Engineer: The site on this Roseobacteraceae thioesterase domain-containing protein mixes helical aromatics and hydrophobic loops with charged arginines. A binder has to cover the greasy surface without burying polar groups unpartnered.

The target sequence is: MNLYFRLFWTLLRAFWLPKLTLTAQLEREFRVLPNDIDVNLHMNNGRYLTIADLMIVEFFARTGFLKTLIRNRWKPVLGGSIITYRRQLKLGEKYKVRYHWIGSDARWNYLAFKFIGSDGRLSASGYCKGAAVSRMGLVTIVDAFAAWGTSIPDVMLPDAVLHWKECEADLLI

The starting design, a 65-residue minibinder with two helices, is: MSEEDIAELEEAFDEIARAFAAEFQEKLKENPDADLSELSKDIYRRLYPYMLRTFRKALEKLKNQ

Here is the predicted structure of the unmutated complex.
Amino acid sequence: MNLYFRLFWTLLRAFWLPKLTLTAQLEREFRVLPNDIDVNLHMNNGRYLTIADLMIVEFFARTGFLKTLIRNRWKPVLGGSIITYRRQLKLGEKYKVRYHWIGSDARWNYLAFKFIGSDGRLSASGYCKGAAVSRMGLVTIVDAFAAWGTSIPDVMLPDAVLHWKECEADLLI
Amino acid sequence: MSEEDIAELEEAFDEIARAFAAEFQEKLKENPDADLSELSKDIYRRLYPYMLRTFRKALEKLKNQ
Repeated sequence: MNLYFRLFWTLLRAFWLPKLTLTAQLEREFRVLPNDIDVNLHMNNGRYLTIADLMIVEFFARTGFLKTLIRNRWKPVLGGSIITYRRQLKLGEKYKVRYHWIGSDARWNYLAFKFIGSDGRLSASGYCKGAAVSRMGLVTIVDAFAAWGTSIPDVMLPDAVLHWKECEADLLI
Repeated sequence: MSEEDIAELEEAFDEIARAFAAEFQEKLKENPDADLSELSKDIYRRLYPYMLRTFRKALEKLKNQ
């Protein structure tokens, strides 16, 4: 099953599933496919982020943000990701991905994800950050939420995200 | 589409996924030097009709709502 089939099924399913709030916890089960593995017969480290993108697509579709993107002709962009690997996922292994929004700054939404192996143990954990881009550039979080019609929760970003932001500043020099 | 319909379709897709992984492992055991990408493509081509059938079931359920 290629990524296009997984993407189409994700979108089709999201049409019928109940709507999600911004702070909802999303969990999905997957199986490691032959087109997900590397030569070691374990899930490719880069594929984790591709699978996490399916979670992002479902979250956007079910929260109504996807409609906001389409209506405003905005493109979703990924500003960055950080991931740490603890256990490999082997070919044919069933695993879970957990995903939720954890806060925002002026420019980016931050989201957390976890990959849980068939044994219930953590396989990988990480954060990603994303925003919308218009023809005029990056859409601020204030403007994006206003167009979406959702209030921005007043939450503190986790210390891990704040440390990541500091590290990123050095990396982008 | 009901929650039962979604769960049934999810199970059908997972059965195809499980078959894909199982056949890949069997074929690789038979020929350890196989090109992993080509092996994956060959098995996927044979499973593709079953994936399309499952998608058609999903679309039919949507159409009947």

Analyst: Every structure and binding outcome here comes from computation, not experiment. The starting design is the current lead, and each mutant is built on the current lead and compared with it.

Engineer: Assess whether F13Y, Q25L, L28I and F55Y together damage binding.

Analyst: They do; predicted binding suffers greatly. In the current lead, binder Phe13 touches target Met1 and Trp9, and binder Phe55 lies against target Phe5, Phe8 and Trp9. Binder Gln25 and Leu28 meet target Leu91 and Leu41. The mutant has no reliable pose. Burying new hydroxyls may be costly, but no edit is isolated.

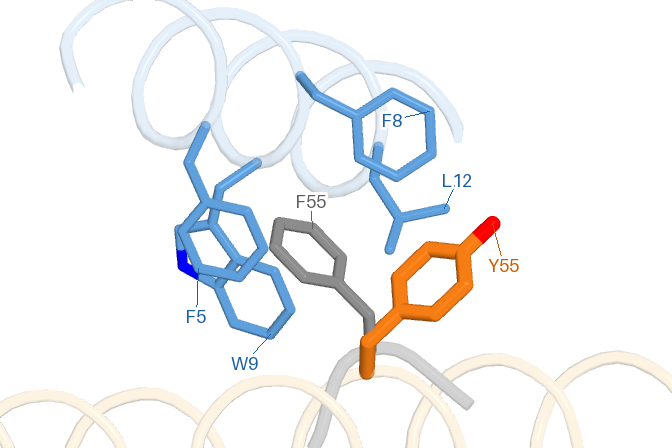
F55Y is shown beside target Phe5, Phe8, Trp9 and Leu12, with the old side chain gray, the new one orange and target residues blue. These views use one predicted model apiece and draw its polar contacts as dashes; only those that persist from model to model count as bonds in the text.

Engineer: Are A17W and S40N likely to hurt the interaction?

Analyst: Yes, they are predicted to hurt it. Binder position 17 trades target Arg31 for Asn2 and Leu33, while position 40 moves from target Pro34 to Asn35. Elsewhere, binder Phe13 and Met51 lose target Met1, and binder Phe20 loses target Leu33. The bulky indole may displace neighbouring packing.

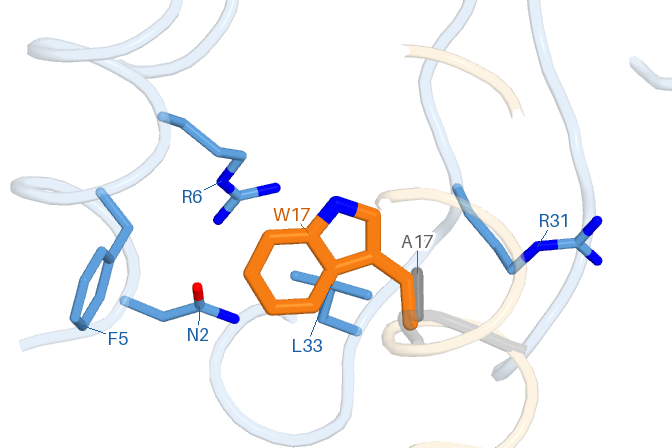
A17W is shown with target Asn2, Arg31 and Leu33.

Engineer: What verdict would you give D14W, S40H, F55Y and A58R?

Analyst: Unfavourable; predicted binding drops steeply. Binder Asp14 gives up the charge that pairs with target Arg31, and larger side chains replace Ser40 beside target Pro34 and Phe55 and Ala58 near target Trp9. With no dependable pose, lost charge pairing and crowding are only possible causes.

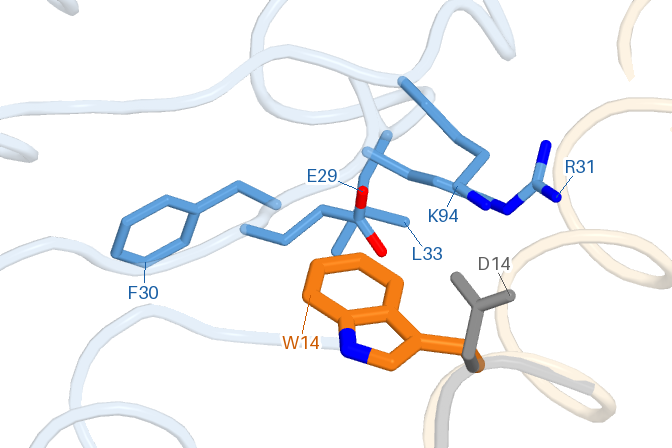
D14W is shown with target Glu29, Arg31 and Lys94.

Engineer: Does E10Q with S40G improve binding, or is it a liability?

Analyst: It's a severe predicted liability. Binder Glu10 hydrogen-bonds to target Trp9 and forms a salt bridge with target Arg13, which neutral glutamine cannot do. Glycine removes the side chain resting on target Pro34 and may loosen the binder's second helix. Either could matter, and the mutant's placement is uncertain.

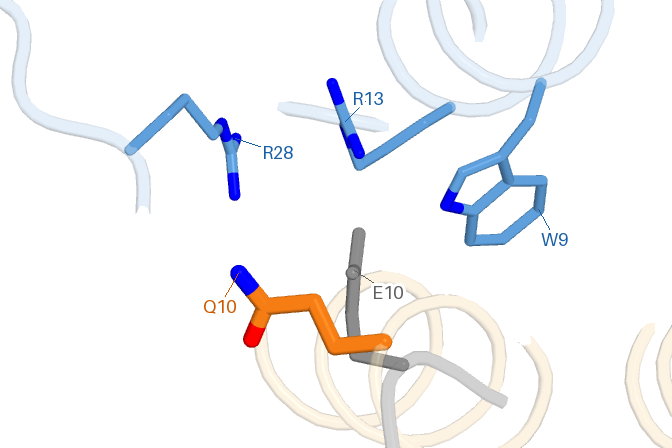
E10Q is laid onto the earlier design's pose, beside target Trp9, Arg13 and Arg28.

Engineer: Assess whether F20I and A21P damage binding.

Analyst: They do; modelled binding suffers badly. Binder Phe20 covers target Leu33 and Pro34, whereas isoleucine reaches only Pro34. Binder Pro21 keeps alanine's contact with target Leu91 and adds Leu33 and Gly92, but proline tends to distort helices. That might explain the packing lost on target Arg31, Val39 and Leu12.

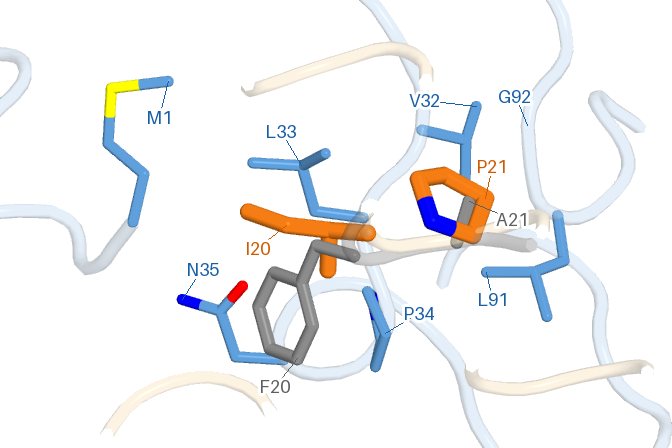
A21P and F20I are shown with target Leu33, Pro34, Leu91 and Gly92.

Engineer: Would E10N, A17L, L36V and F55H hurt the interaction?

Analyst: Yes, the predicted harm is large. Binder Asn10 retains the hydrogen bond to target Trp9 but loses the Arg13 salt bridge. Binder Leu17 shifts from target Arg31 to Leu33, binder Val36 lets go of target Val39, and binder His55 loses target Trp9. Several losses probably add up.

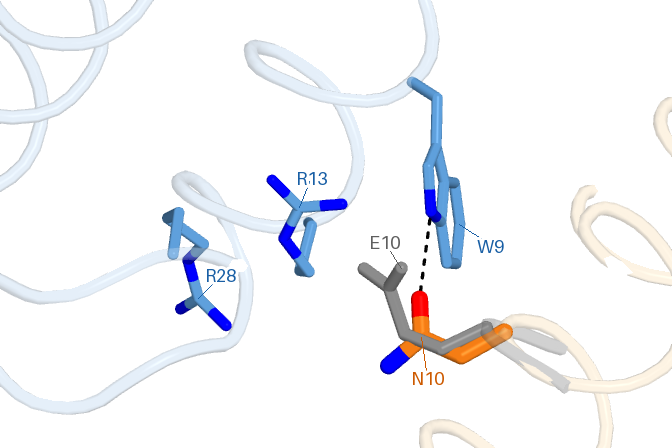
E10N is shown with target Trp9, Arg13 and Arg28.

Engineer: What is your verdict on L9I and Q65E?

Analyst: Neutral; predicted binding is flat. Binder Ile9 rests on target Trp9 as leucine does, while binder Glu65 only grazes target Trp16, suggesting that glutamine's packing there matters little. Neither edit is kept.

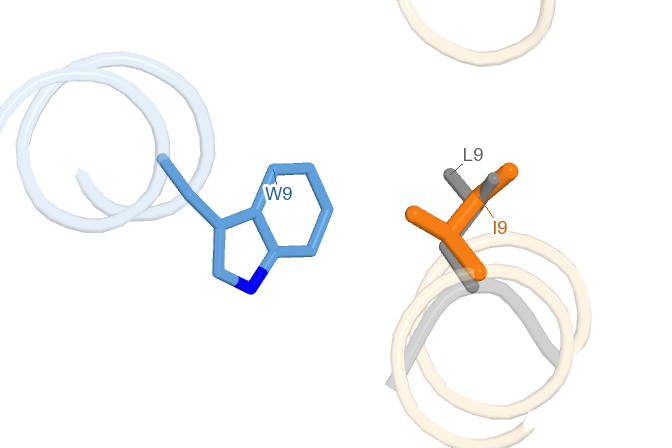
L9I is shown with target Trp9.

Engineer: Do Y44F and M51F improve binding, or are they a liability?

Analyst: Neither; the prediction is neutral. Without its hydroxyl, binder residue 44 still meets target Met1 and Asn2 and adds Phe5. Binder Phe51 keeps target Phe5, but both it and binder Phe13 lose target Met1. The gains and losses may balance, and the current lead stays.

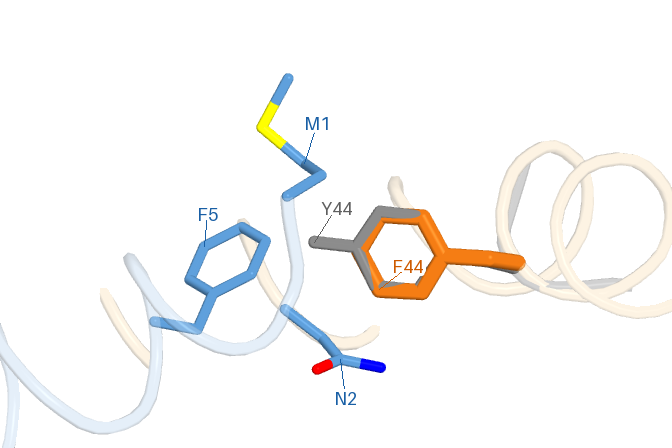
Y44F is shown with target Met1, Asn2 and Phe5.

Engineer: Assess whether E10K, A21Y, L28W and F55H damage binding.

Analyst: They do; predicted binding suffers heavily, and no trustworthy pose emerges. Binder Lys10 would put positive charge beside target Arg13. The large rings at binder positions 21 and 28 might crowd target Leu91 and Leu41, while histidine offers the target's aromatics a smaller, more polar partner.

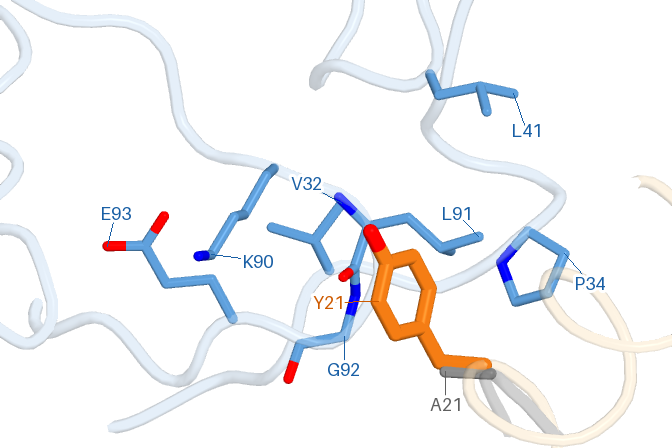
A21Y is laid onto the earlier design's pose, near target Pro34, Leu41 and Leu91.

Engineer: Are M51F and Q65V likely to hurt the interaction?

Analyst: No, it is predicted to stay about the same. Binder Phe51 again holds target Phe5 while it and binder Phe13 release target Met1, and binder Val65 loses target Trp16. These contacts appear dispensable here, but the edits are not adopted.

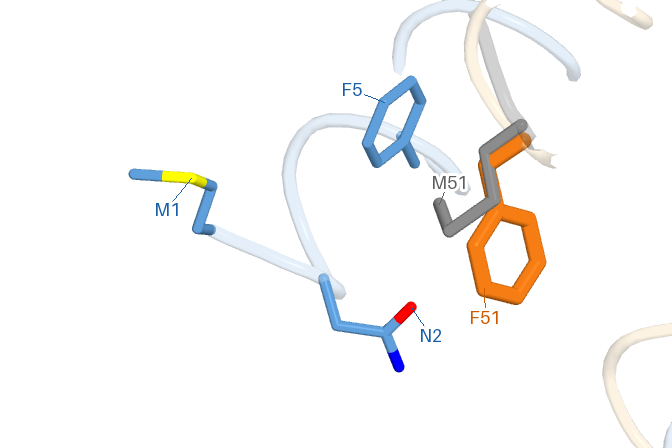
M51F is shown with target Met1, Asn2 and Phe5.

Engineer: What verdict do Q25W and F55I get?

Analyst: Unfavourable; computed binding falls sharply. Binder Gln25 normally lies on target Leu91, and binder Phe55 among target Phe5, Phe8 and Trp9. Branched isoleucine may not replace that flat ring, but the mutant cannot be placed reliably, and the tryptophan could also be responsible.

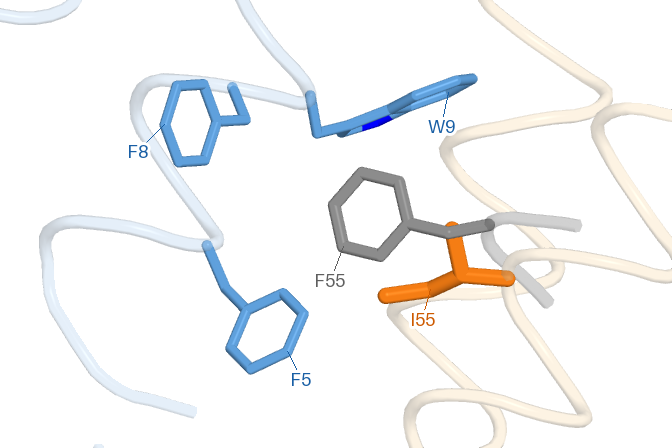
F55I is laid onto the earlier design's pose, beside target Phe5, Phe8 and Trp9.

Engineer: Do D14E, F20L, M51F and L62F improve binding, or are they a liability?

Analyst: They're a major predicted liability. Binder Glu14 preserves the salt bridge to target Arg31, and binder Phe62 adds target Leu12 to Phe15 and Trp16. However, binder Leu20 loses target Leu33 and scarcely reaches Pro34, and binder Ala21 loses target Leu91. Since M51F is tolerated in other mutants, the missing ring at position 20 is a plausible cause.

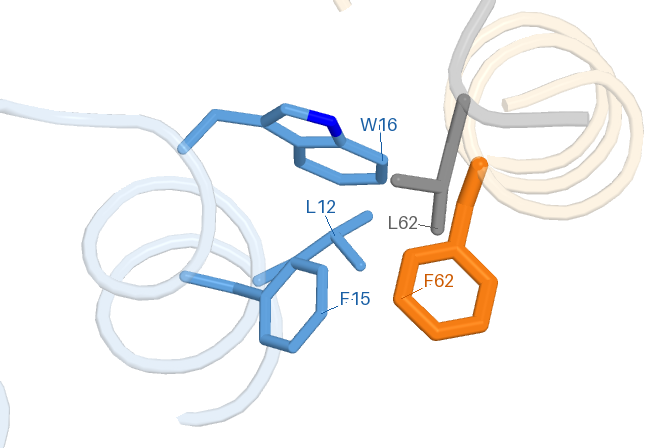
L62F is shown with target Leu12, Phe15 and Trp16.

Engineer: Assess whether M51W and L52W damage binding.

Analyst: They don't; predicted binding is stable. Binder Trp51 keeps target Met1 but drops Phe5, which binder position 52 still touches. There seems to be room for bulk here, but no reward. The starting design remains the current lead.

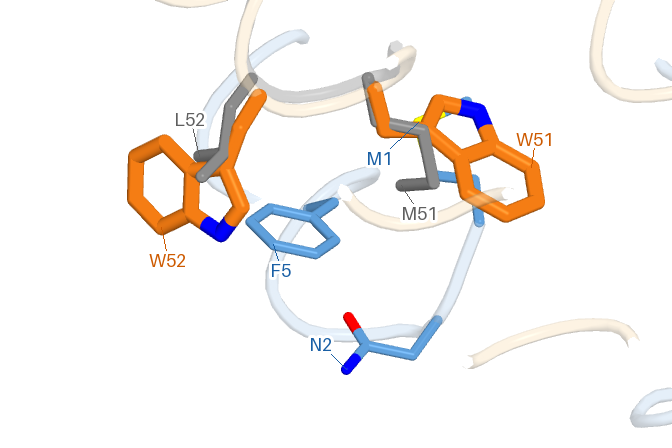
M51W and L52W are shown with target Met1, Asn2 and Phe5.

Engineer: Would Y44D and M51I hurt the interaction?

Analyst: No, they are predicted to help. Where binder Tyr44 simply leans on target Met1 and Asn2, aspartate hydrogen-bonds to their backbone and to target Asn35. Binder Ile51 retains target Met1 and Phe5. Binder Phe20 and Ser40 also gain contacts with target Asn35, while binder Gln65 loses target Trp16. A compact carboxylate plausibly suits the backbone donors at the start of the target chain, although the edits are not separated. This mutant becomes the current lead.

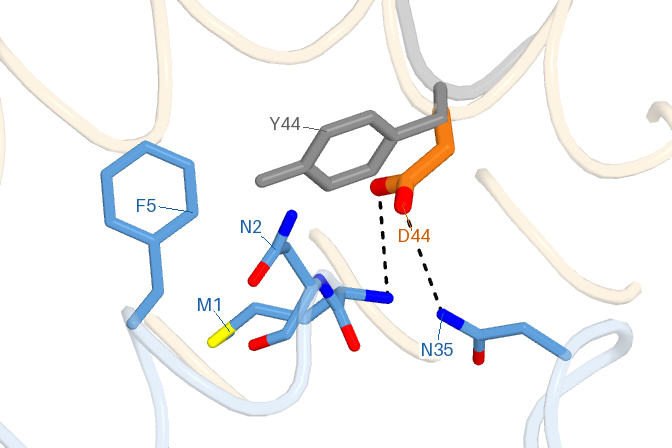
Y44D is shown with target Met1, Asn2, Phe5 and Asn35.

Engineer: What verdict would you give S40A and Y48F?

Analyst: Neutral; modelled binding is flat. Binder Ala40 stays on target Pro34 but lacks serine's hydrogen bond to the target Asn35 backbone. Binder Phe48 meets target Phe5 as tyrosine does. Neither hydroxyl seems essential, and the current lead is unchanged.

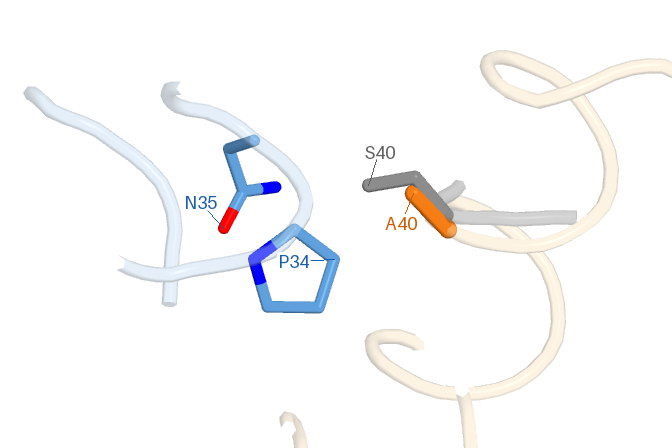
S40A is shown with target Pro34 and Asn35.

Engineer: Do S40A, Y48F, I51L and L62Y improve binding, or are they a liability?

Analyst: They improve predicted binding, though the local contacts don't explain why. Binder Ala40 keeps target Pro34, and binder Leu51 keeps target Met1 and Phe5. Binder Phe48 only brushes target Phe5, and binder Tyr62 leaves target Trp16. Elsewhere, binder Glu3 gains target Leu17 and Pro18, and binder Ile6 gains target Trp9, while some packing on target Met1, Phe5 and Leu12 disappears. The binder may sit a little differently. All four edits enter the current lead.

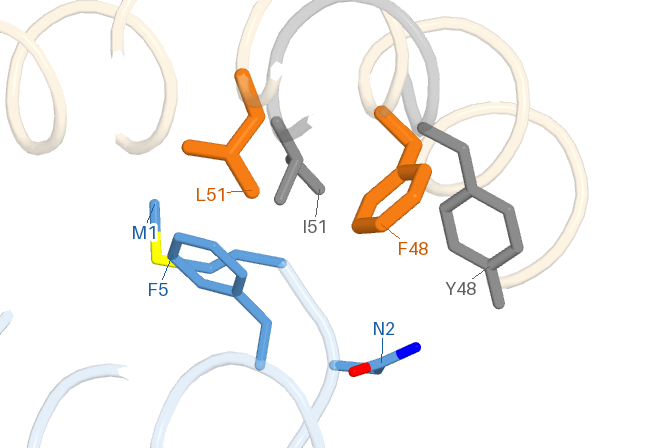
I51L and Y48F are shown with target Met1, Asn2 and Phe5.

Engineer: Assess whether F24M, L28Y, L51Q and F55M damage binding.

Analyst: They do; predicted binding suffers severely. Binder Met24 and Tyr28 keep their predecessors' partners, yet binder Phe20 loses target Leu33 and Pro34. Binder Gln51 trades target Met1 for a hydrogen bond to Asn2, binder Met55 trades target Leu12 for Phe5, and binder Asp44 loses its bond to the target Met1 backbone. New polar contacts apparently cannot offset the disturbed packing.

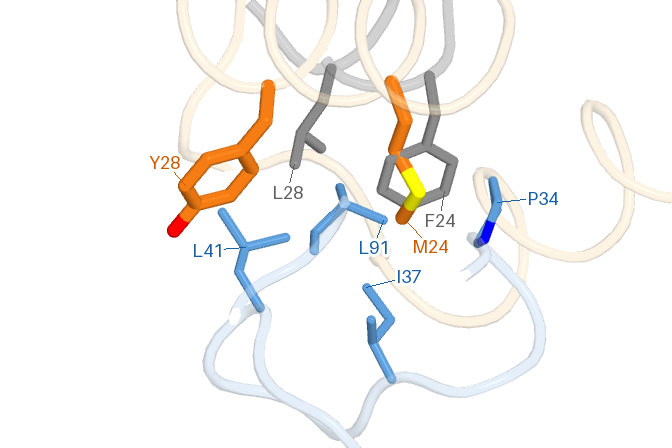
F24M and L28Y are shown with target Pro34, Ile37, Leu41 and Leu91.

Engineer: Are E10D, A17V, L36I and F55V likely to hurt the interaction?

Analyst: Yes, they are expected to hurt it greatly. The shorter binder Asp10 keeps target Arg13 but misses the current lead's salt bridge to target Arg28. Binder Val55 loses target Trp9 and Leu12 while gaining Phe5, and binder Ile36 switches from target Val39 to Ile37. Binder Val17 adds packing on target Met1, Arg31 and Leu33, but lost reach at positions 10 and 55 may outweigh that.

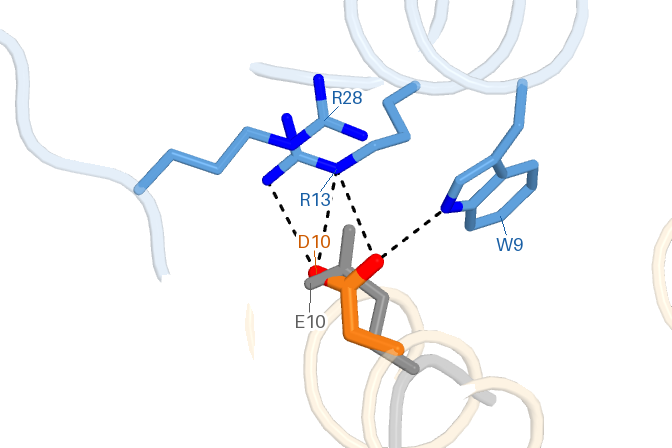
E10D is shown with target Trp9, Arg13 and Arg28.

Engineer: What is your verdict on F24E and L28I?

Analyst: Unfavourable; predicted binding goes far down. Binder Ile28 still meets target Leu41, but binder Glu24 loses target Ile37 and sets a charge against hydrophobic Pro34 and Leu91. Binder Phe20 loses target Leu33 and Pro34, as in the mutant containing F24M, so the Phe24 ring may help seat its neighbour.

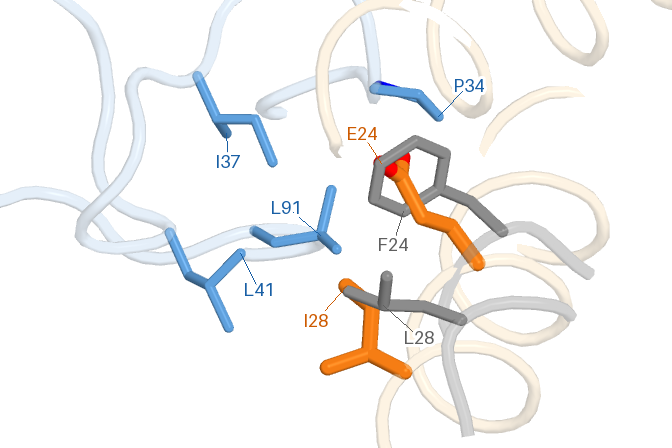
F24E and L28I are shown with target Pro34, Ile37, Leu41 and Leu91.

Engineer: Which design is best overall?

Analyst: The current lead, which carries S40A, Y44D, Y48F, M51L and L62Y relative to the start. Its predicted binding is far better than the starting design's, and its interface is modelled with confidence.

Its sequence is: MSEEDIAELEEAFDEIARAFAAEFQEKLKENPDADLSELAKDIDRRLFPYLLRTFRKALEKYKNQ

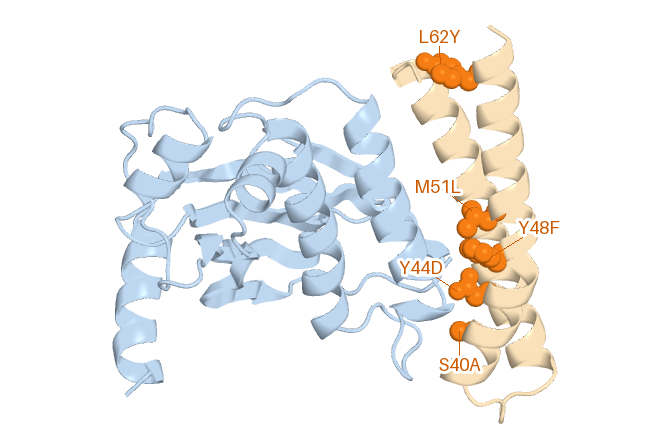
The whole final complex shows the target in pale blue and the binder in pale orange, with side chains that differ from the start as orange spheres.

Engineer: What does this target want from a binder?

Analyst: The predictions favour aromatic rings on its hydrophobic patches: binder Phe13 and Phe55 around target Trp9, and binder Phe20 and Phe24 around target Pro34. Binder Leu28 and Leu36 extend that cover to target Leu41 and Val39. They also favour well-placed acids, with binder Glu10 reaching target Arg13 and Arg28, binder Asp14 pairing with target Arg31, and binder Asp44 meeting the backbone of target Met1 and Asn2.

On the binder, small residues appear to suit positions 17, 21 and 40, while position 51 accepts varied hydrophobic side chains. The predictions argue against replacing those phenylalanines, shortening Glu10 or changing its charge, and putting proline or glycine into the contacting helices. Because every mutant combines edits, each of these preferences remains an inference.